Engineer: What surface of the target does this antibody Fv cover?

Analyst: A patch of helices and loops on a DUF402 domain-containing protein from Thermoactinomycetaceae, where aromatic rings and prolines lie beside charged side chains. All structures and binding outcomes here are computed predictions, not laboratory measurements.

Engineer: The target sequence is: MIPKKGDTIRIESLKYGNLMHRAWKKSVILLPGEPLVLANYNAKVVEKNGVEWDFPGLAICLFSKRDWFHTVILYDDQFRLKEYYCNIASPYWWDEAGKTLCYIDYDWDLIVKPDWHYQWVDGDEFEANRLHYGYPQTVVDSVNRAKQELEGRVLRQEEPFSPEFAPFWYHQYLMLKTEAG

The starting binder is: VH: DVQLQESGPSLVKPSQTLSLTCSVTGDSITRRAWSWIRKFPGNRLEYMGYVSYNGLPFYNPSLKSRISITRDTSKNQYYLDLNSVTTEDTATYYCANGGAAYWGQGTLVTVSA VL: DIVLTQSPATLSVTPGNSVSLSCRASQSVDIFLHWYQQKSHESPRLLIKYAKTRESGIPSRFRGRGRGTRFRLSINSVETEDFGMYFCQQLQLLPFTFGGGTKLEIK

This is the structural model for those sequences.
């Protein structure tokens, strides 16, 4: 199955060893190429223990087949930029059916506010999981390179960290809804 | 240091296409969005549109069917084409990054018979 | 489209005095408002980004305030080099829009 604009897919976040961590049931493809861009609105989230809950609002996700991070644009209830949530993770892959996007979560997250202040979080989780799961050195090296690249983009205000980026993808989301009709 | 430089004709006849080039130095055009902004006589500024980091455009609806913004990544240049111009399109045209933090020097384009 | 209304249209001031310029948005733009200065025969120059943050190299006499729909640019002890046009711009919603400008001129 070849993913197309307007298709709906499932997102699965895994921990090292392909252990289910969290899933988002339904996201729509805004751009099927590189980056792969998805949107979800009031997404149904499934935790590893089976508990379901709704994540309020619009989220637009940018995934790469090559980068060891992906970016989530979080919008407020008036569809204004709330923050960027960037997850250090493996490049994504598709499941065999081509309906589920999968990646391995490597614990670190970067939160970037609308005024470009930023904060790394969950570094203690990375250290604990590195030891617990025995992350190979190649993974550790990839995580460190991804952190440096992502932080550098914030400091230089390179995409996605520029004031026009979130308004652009919201506009693309609105255009898709109008076309689908 | 990022620098932007507009080039193109200063005089265009009504009904023709206005074509401008922005040459960017000091940054790769694939790392940012790049815009065209114009200033009319009487000091009114209009954000015309931009091309995003991956080549997708946004166009101000006021210009919708007349405007095209494209790029050539091998030359590190991006372009404005504005079709079917009238005297109301007389303005100083600026290239800028998508958030308008960096501006070119501007080029005055007069539309006159 | 979000309309930005700047007032006054013209502001006459003696150098050394302080001024405050107003920009009002037709709907909330949160912090996504920039201020520009444009002198004759020059390109616009970014002064204040995100309502309150001075751009690098901008003198401390320029100060931005506001959030939502009401914004002000203050210039303490105006210098002769400050005369020219001042524009606000919103970056909350495409298409981005500019105010009509305030001309700051010598009294």
């Amino acid at each position: 199955m070849i993913p197309k604009k307007g298709d709906t897919i499932r997102i699965e976040s895994l921990k090292y060893g392909n252990l289910m961590h969290r899933a988002w049931k339904k996201s729509v493809i805004l751009l099927p190429g590189e980056p792969l861009v998805l949107a979800n609105y009031n997404a149904k989230v499934v935790e590893k223990n089976g508990v379901e809950w709704d994540f309020p609002g619009l989220a637009i996700c940018l995934f790469s087949k090559r980068d060891w991070f992906h970016t989530v644009i979080l919008y407020d209830d008036q569809f204004r930029l709330k923050e960027y949530y960037c997850n250090i993770a493996s490049p994504y892959w598709w499941d065999e059916a081509g309906k589920t996007l999968c990646y391995i979560d490597y614990d670190w997250d970067l939160i970037v506010k609308p005024d470009w202040h930023y904060q790394w979080v969950d570094g203690d989780e990375f250290e604990a999981n590195r030891l617990h799961y025995g992350y190979p050195q190649t993974v550790v090296d990839s995580v460190n390179r991804a952190k440096q690249e992502l932080e550098g983009r914030v400091l230089r205000q390179e995409e996605p960290f520029s004031p026009e980026f979130a308004p652009f993808w919201y506009h693309q989301y609105l255009m898709l809804k109008t076309e689908a009709g | 240091d990022v620098q932007l430089q507009e080039s193109g004709p200063s005089l265009v006849k009504p009904s023709q296409t206005l074509s401008l080039t922005c040459s960017v130095t000091g940054d790769s055009i694939t790392r940012r969005a790049w815009s065209w902004i114009r200033k009319f006589p009487g000091n009114r500024l209009e954000y015309m549109g931009y091309v995003s980091y991956n080549g997708l455009p946004f166009y101000n609806p006021s210009l919708k069917s007349r405007i095209s913004i494209t790029r050539d990544t091998s030359k590190n240049q991006y372009y404005l084409d504005l079709n079917s111009v009238t005297t109301e399109d007389t303005a100083t045209y600026y290239c800028a990054n998508g958030g308008a933090a960096y501006w070119g020097q501007g080029t005055l384009v007069t539309v006159s018979a | 489209d979000i309309v930005l209304t700047q007032s006054p249209a013209t502001l006459s001031v003696t150098p050394g005095n302080s001024v405050s310029l107003s920009c009002r948005a037709s709907q909330s733009v949160d912090i996504f408002l920039h201020w520009y200065q444009q002198k004759s025969h020059e390109s616009p120059r970014l002064l204040i980004k995100y309502a309150k943050t001075r751009e690098s190299g901008i003198p401390s006499r320029f100060r931005g305030r506001g959030r939502g729909t009401r914004f002000r640019l203050s210039i303490n002890s105006v210098e002769t080099e400050d005369f020219g046009m001042y524009f606000c711009q919103q970056l909350q919603l495409l298409p981005f829009t500019f105010g009509g400008g305030t001309k700051l001129e010598i009294k």

Numbering is sequential along each chain. HC and LC mark the binder's heavy and light chains, and unmarked residues are the target's. Is the effect of HC Y50R/S52Y/F58E on affinity positive, negative, or null?

Analyst: Strongly negative, in the prediction. In the parent, the best design so far, HC Tyr50 lies against Glu164 and Phe168, and HC Phe58 against Phe168 and His171. The candidate has no reliable pose, but charges probably suit this ring-rich patch poorly.

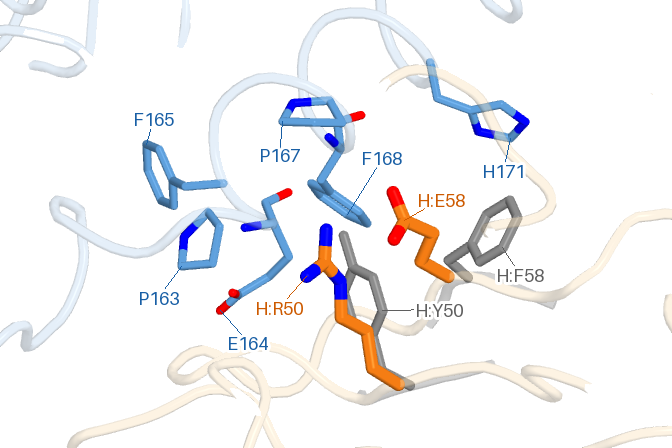
HC Y50R/F58E overlaid on the parent's pose near Glu164, Phe168 and His171, with old side chains gray, new ones orange and target residues blue. Only one of the repeated predictions is pictured each time, with dashes for its possible hydrogen bonds; some don't hold up in repeat predictions, and the text doesn't count them.

Engineer: Does binding survive LC L93Y/F96H intact?

Analyst: No, predicted binding weakens greatly. In CDR-L3, LC Leu93 meets Tyr170, while LC Phe96 covers Glu164 and Pro167. The new contacts are uncertain, though the more polar histidine may cover proline less well.

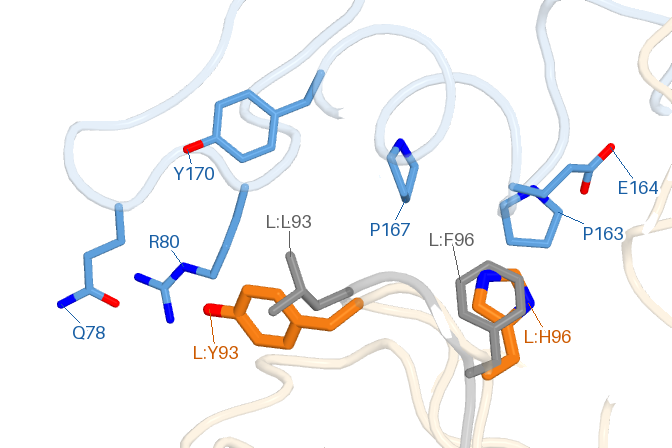
LC L93Y/F96H near Glu164, Pro167 and Tyr170.

Engineer: Does HC F58L with LC F32L/L91R strengthen the binder's hold?

Analyst: No, modelled binding gets much weaker, with no dependable pose. The substitutions remove rings facing Phe168 and His171 on one side and Leu81 and Pro114 on the other. They also put a possibly costly charge where LC Leu91 meets Pro163.

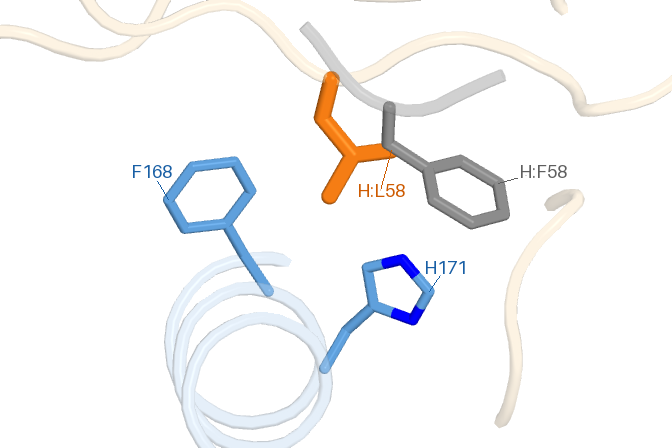
HC F58L beside Phe168 and His171.

Engineer: Tell me what HC A33P/S52A/Y53R does to affinity.

Analyst: It lowers predicted affinity sharply and leaves the pose unresolved. In the parent, HC Ala33 and HC Tyr53 both hydrogen-bond to Glu159 through their backbones. Proline lacks an amide hydrogen, a plausible but unisolated cause.

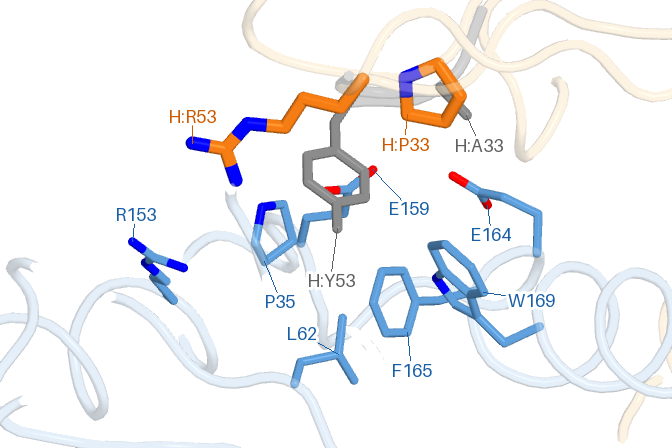
HC A33P/Y53R near Glu159, Glu164 and Phe165.

Engineer: Describe the consequence of HC Y50T/F58Y with LC F96Y.

Analyst: Decline, predicted to be steep. HC Tyr50 and LC Phe96 both contact Glu164 in the parent. Threonine could leave a gap and the added LC hydroxyl could crowd the site, but no trustworthy pose confirms either.

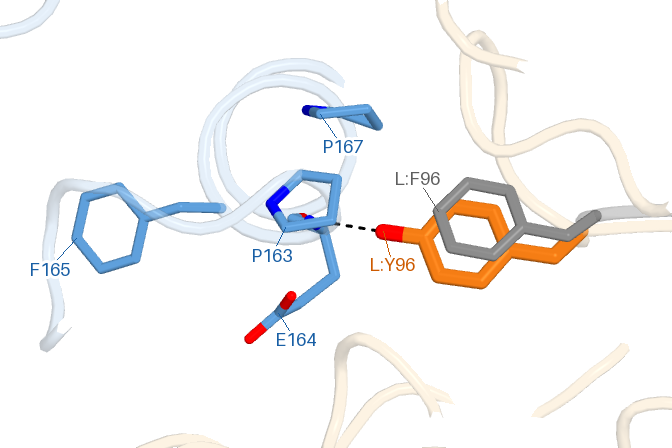
LC F96Y near Glu164 and Pro167.

Engineer: We are deciding what to keep. Should HC Y50M/G98V with LC L94W bind worse than the parent?

Analyst: Yes, far worse by prediction, with uncertain placement. The HC Tyr50 ring disappears, while bulk arrives where HC Gly98 grazes Glu164 and LC Leu94 meets Pro167 and Phe168. Lost packing or crowding could be responsible.

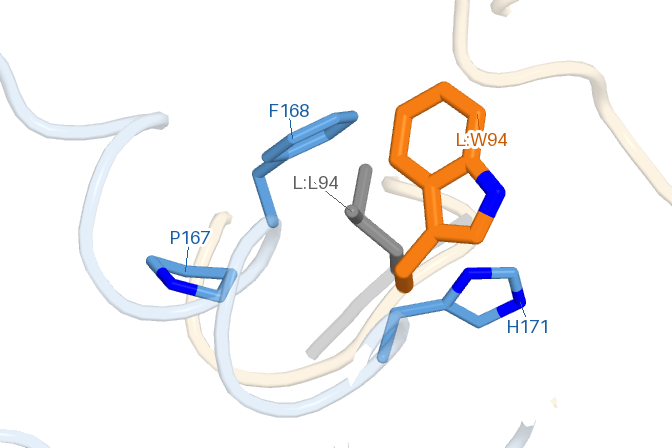
LC L94W overlaid on the parent's pose near Pro167, Phe168 and His171.

Engineer: Is the effect of HC Y53R/P57L with LC F32G positive, negative, or null?

Analyst: Positive in the model, and this becomes the parent. HC Arg53 gives up tyrosine's Phe165 contact but keeps its Glu159 contacts and adds a hydrogen bond to that residue's backbone. That may outweigh sitting near the positive Arg153. HC Leu57 only grazes Phe168, as proline does. LC Gly32 loses Leu81 and Pro114, while LC Leu94 gains His171. The earlier decline involving HC Y53R therefore seems to depend on its companions.

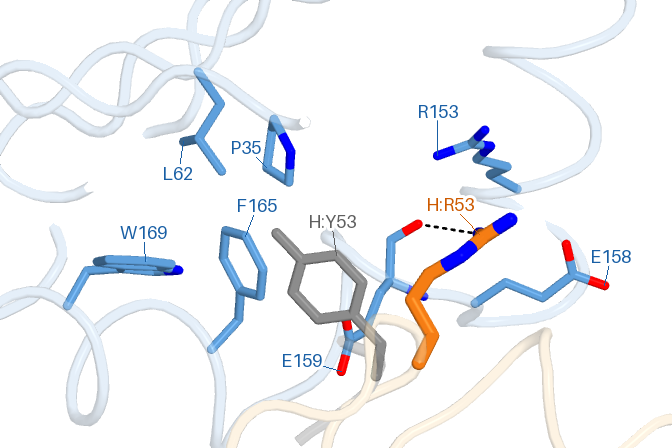
HC Y53R near Arg153, Glu159 and Phe165.

Engineer: Does binding survive HC S52N/F58Y with LC D30G intact?

Analyst: Yes, it is predicted to improve, and all three carry forward. HC Tyr58 retains Phe168 and His171, HC Asn52 brushes Phe168 as well as Glu159, and LC Gly30 largely releases Arg80. Elsewhere, LC Leu94 loses Phe168, but HC Tyr50 gains a hydrogen bond to the Glu164 backbone, which may contribute.

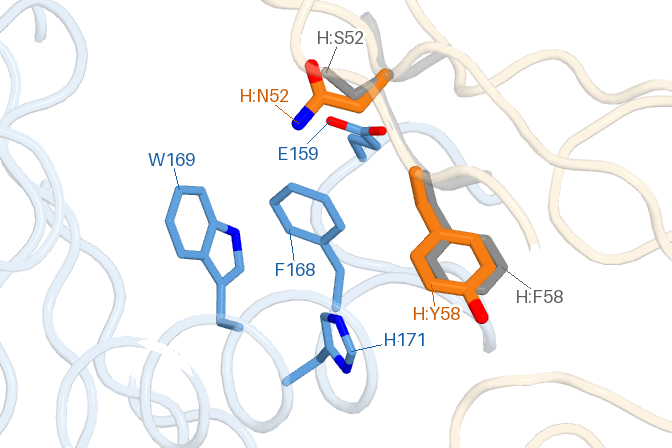
HC S52N/F58Y near Glu159, Phe168 and His171.

Engineer: Does HC L56I with LC S28Q/L91S strengthen the hold?

Analyst: No, computed binding gets much weaker. HC Ile56 keeps Phe168 and Trp169, and LC Gln28 still bonds to Arg80. Small, polar LC Ser91, however, scarcely reaches Pro163. That loss may matter, alongside HC Arg53 losing its backbone bond to Glu159.

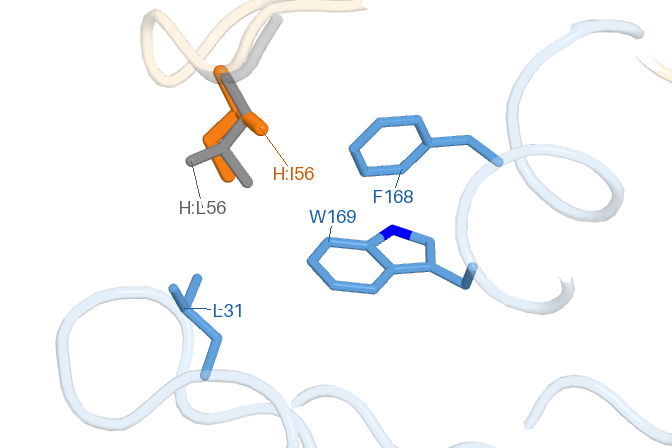
HC L56I near Leu31, Phe168 and Trp169.

Engineer: Tell me what HC N54D/L57A with LC L91N does to affinity.

Analyst: It lowers expected affinity. HC Asp54 trades a Pro35 contact for likely repulsion from Glu159, and LC Asn91 loosens the contact with Pro163. HC Ala57, like leucine, only skims Phe168.

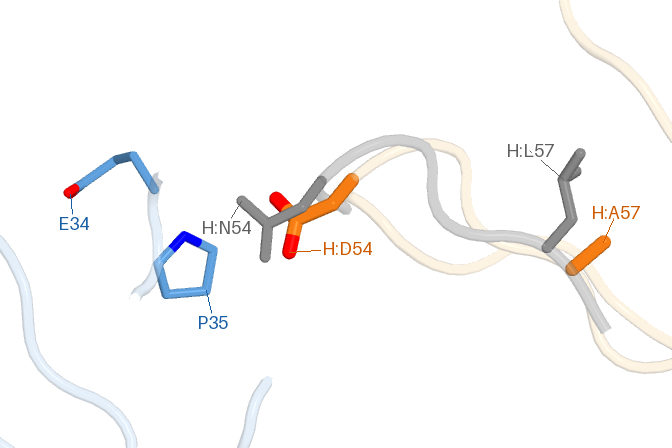
HC N54D/L57A with Glu34 and Pro35.

Engineer: A verdict on HC L57F/G98P with LC L91V?

Analyst: Decline, and a large one in the model. LC Val91 still meets Pro163, and HC Phe57 stays marginal. In CDR-H3, HC Pro98 now presses against Glu164, which loses its hydrogen bonds with HC Tyr50 and HC Gly99. Proline may distort that arrangement.

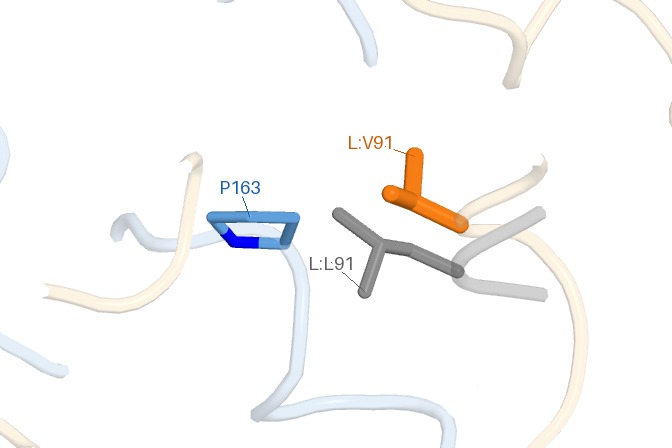
LC L91V beside Pro163.

Engineer: Should HC R53Y/Y58F bind worse than the parent?

Analyst: Yes, it is predicted to be worse. Both substitutions restore starting residues. HC Tyr53 regains Phe165 but loses arginine's bond to the Glu159 backbone, while HC Phe58 keeps the same partners. This suggests the bond is useful, although the two effects are not separated.

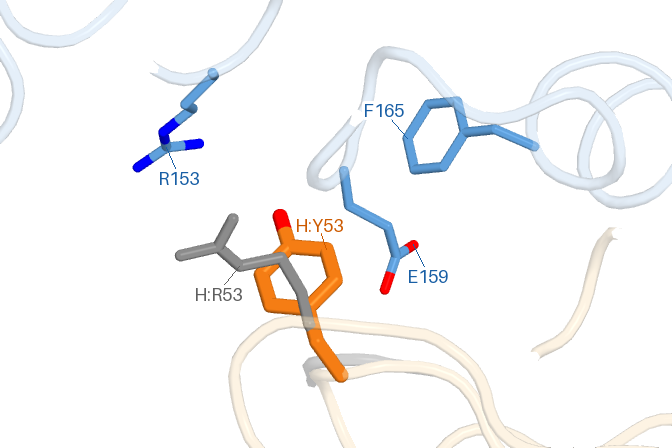
HC R53Y near Arg153, Glu159 and Phe165.

Engineer: Is the effect of HC R31V/N54L with LC L91N positive, negative, or null?

Analyst: Negative, as computed. HC Val31 loses the Glu158 salt bridge but also removes a positive charge near Arg156. HC Leu54 keeps Pro35, and HC Arg53 swaps its bond to the Glu159 backbone for a salt bridge. LC Asn91 again retreats from Pro163, a recurring suspect.

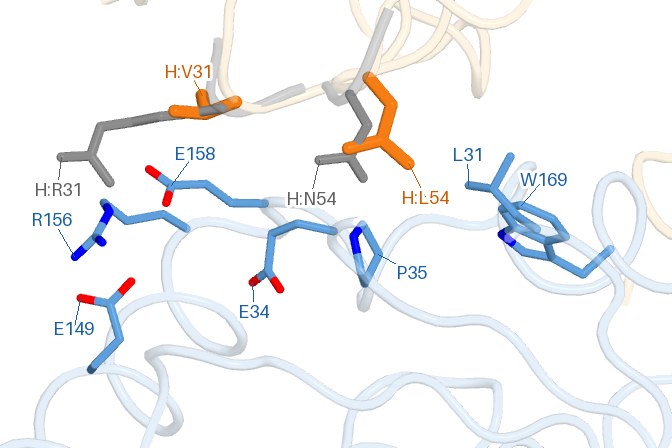
HC R31V/N54L near Pro35, Arg156 and Glu158.

Engineer: Does binding survive HC D27K with LC Y50W/F96Y intact?

Analyst: No, modelled binding weakens severely, with no credible pose. Lysine might suit nearby Glu158 better than aspartate does. But LC Tyr50 hydrogen-bonds to Trp116 in the parent, which tryptophan may not reproduce, and LC Phe96 acquires a hydroxyl at its site by Glu164 and Pro167.

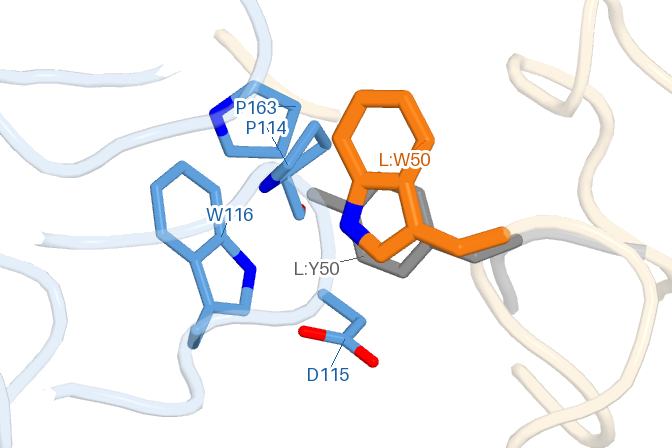
LC Y50W near Pro114, Asp115 and Trp116.

Engineer: Does HC R53Y/N54K with LC I31N strengthen the hold?

Analyst: No, predicted binding gets weaker. HC Tyr53 touches Glu159 and Phe165 but makes neither of arginine's hydrogen bonds, a plausible cost. HC Lys54 keeps Pro35, and LC Asn31 adds only a glancing contact with Pro114.

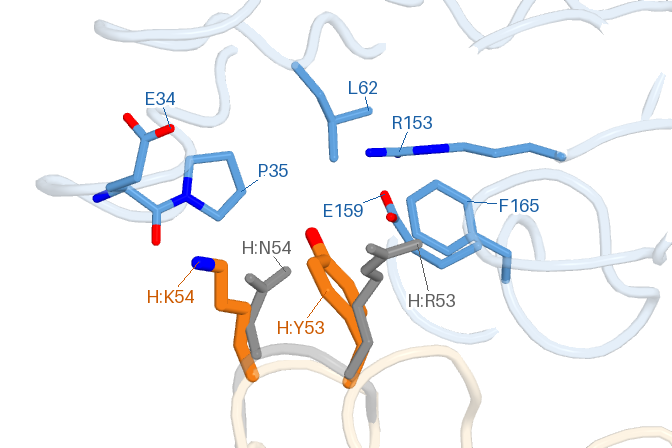
HC R53Y/N54K near Pro35, Glu159 and Phe165.

Engineer: Tell me what HC D27K with LC S28R/F96E does to affinity.

Analyst: It lowers computed affinity greatly. LC Ser28, a hydrogen-bond partner of Arg80, turns positive, and LC Phe96, beside Glu164, turns negative. Repulsion at both sites is plausible, though the pose is too uncertain to show it.

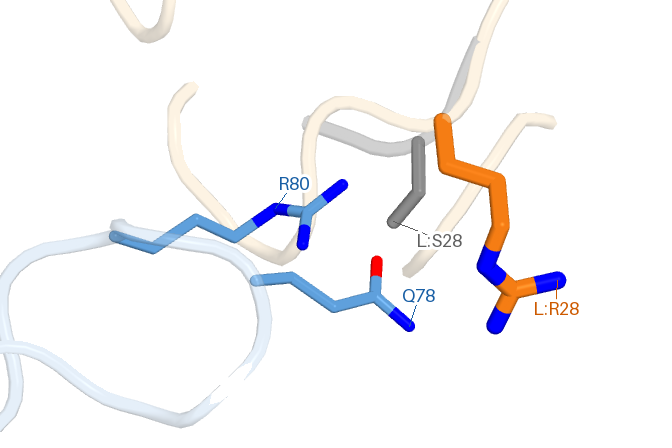
LC S28R near Gln78 and Arg80.

Engineer: Describe the consequence of HC R31S/N52M.

Analyst: Improvement, by prediction, and both are kept. HC Met52 settles against Phe165 and Phe168, where asparagine makes only light contact, and its flexible nonpolar chain probably suits those rings. HC Ser31 gives up the Glu158 salt bridge and a backbone bond to Glu159, but removes the like charge near Arg156. HC Asp27 also no longer sits close to Glu158. HC Leu56 gains Leu31, and LC Gln27 bonds to Arg80. HC Arg53 loses its bond to the Glu159 backbone, so that bond appears dispensable here.

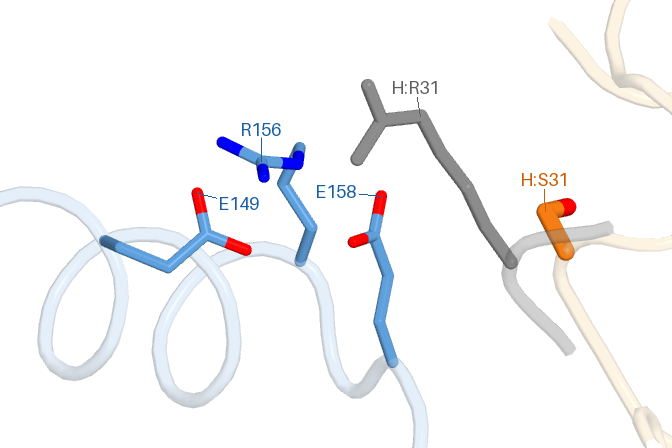
HC R31S near Arg156 and Glu158.

Engineer: Which design is best overall?

Analyst: That candidate, which is predicted to bind far better than the start and has a confidently modelled interface. It carries HC R31S/S52M/Y53R/P57L/F58Y and LC D30G/F32G.

Its sequence is: VH: DVQLQESGPSLVKPSQTLSLTCSVTGDSITSRAWSWIRKFPGNRLEYMGYVMRNGLLYYNPSLKSRISITRDTSKNQYYLDLNSVTTEDTATYYCANGGAAYWGQGTLVTVSA VL: DIVLTQSPATLSVTPGNSVSLSCRASQSVGIGLHWYQQKSHESPRLLIKYAKTRESGIPSRFRGRGRGTRFRLSINSVETEDFGMYFCQQLQLLPFTFGGGTKLEIK

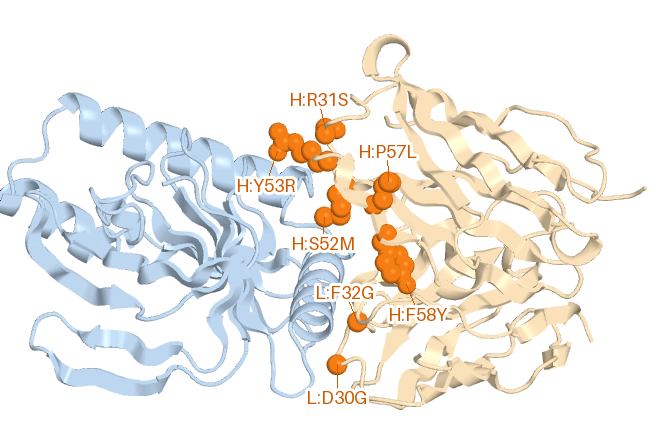
The final complex, with the target pale blue, the binder pale orange and side chains that differ from the start as orange spheres.

Engineer: What does this target want from a binder?

Analyst: The predictions favor nonpolar and aromatic cover from Pro163 to His171. That means rings at HC Tyr50, HC Tyr58 and LC Phe96, with aliphatic chains at HC Met52, HC Leu56, LC Leu91, LC Leu93 and LC Leu94. Hydrogen bonds complete the fit: HC Arg32 to the Arg156 and Gln157 backbones, HC Arg53 to Glu159, HC Tyr50 and HC Gly99 to Glu164, LC Tyr50 to Trp116, and LC Gln27 and LC Ser28 to Arg80. Small residues are tolerated at HC Ser31, LC Gly30 and LC Gly32.

Because the substitutions come in groups, individual blame is inferred. Still, the predictions favor leaving HC Tyr50, LC Leu91 and LC Phe96 alone, keeping HC Gly98 small, and avoiding proline beside backbone hydrogen bonds or new charges on the nonpolar patch.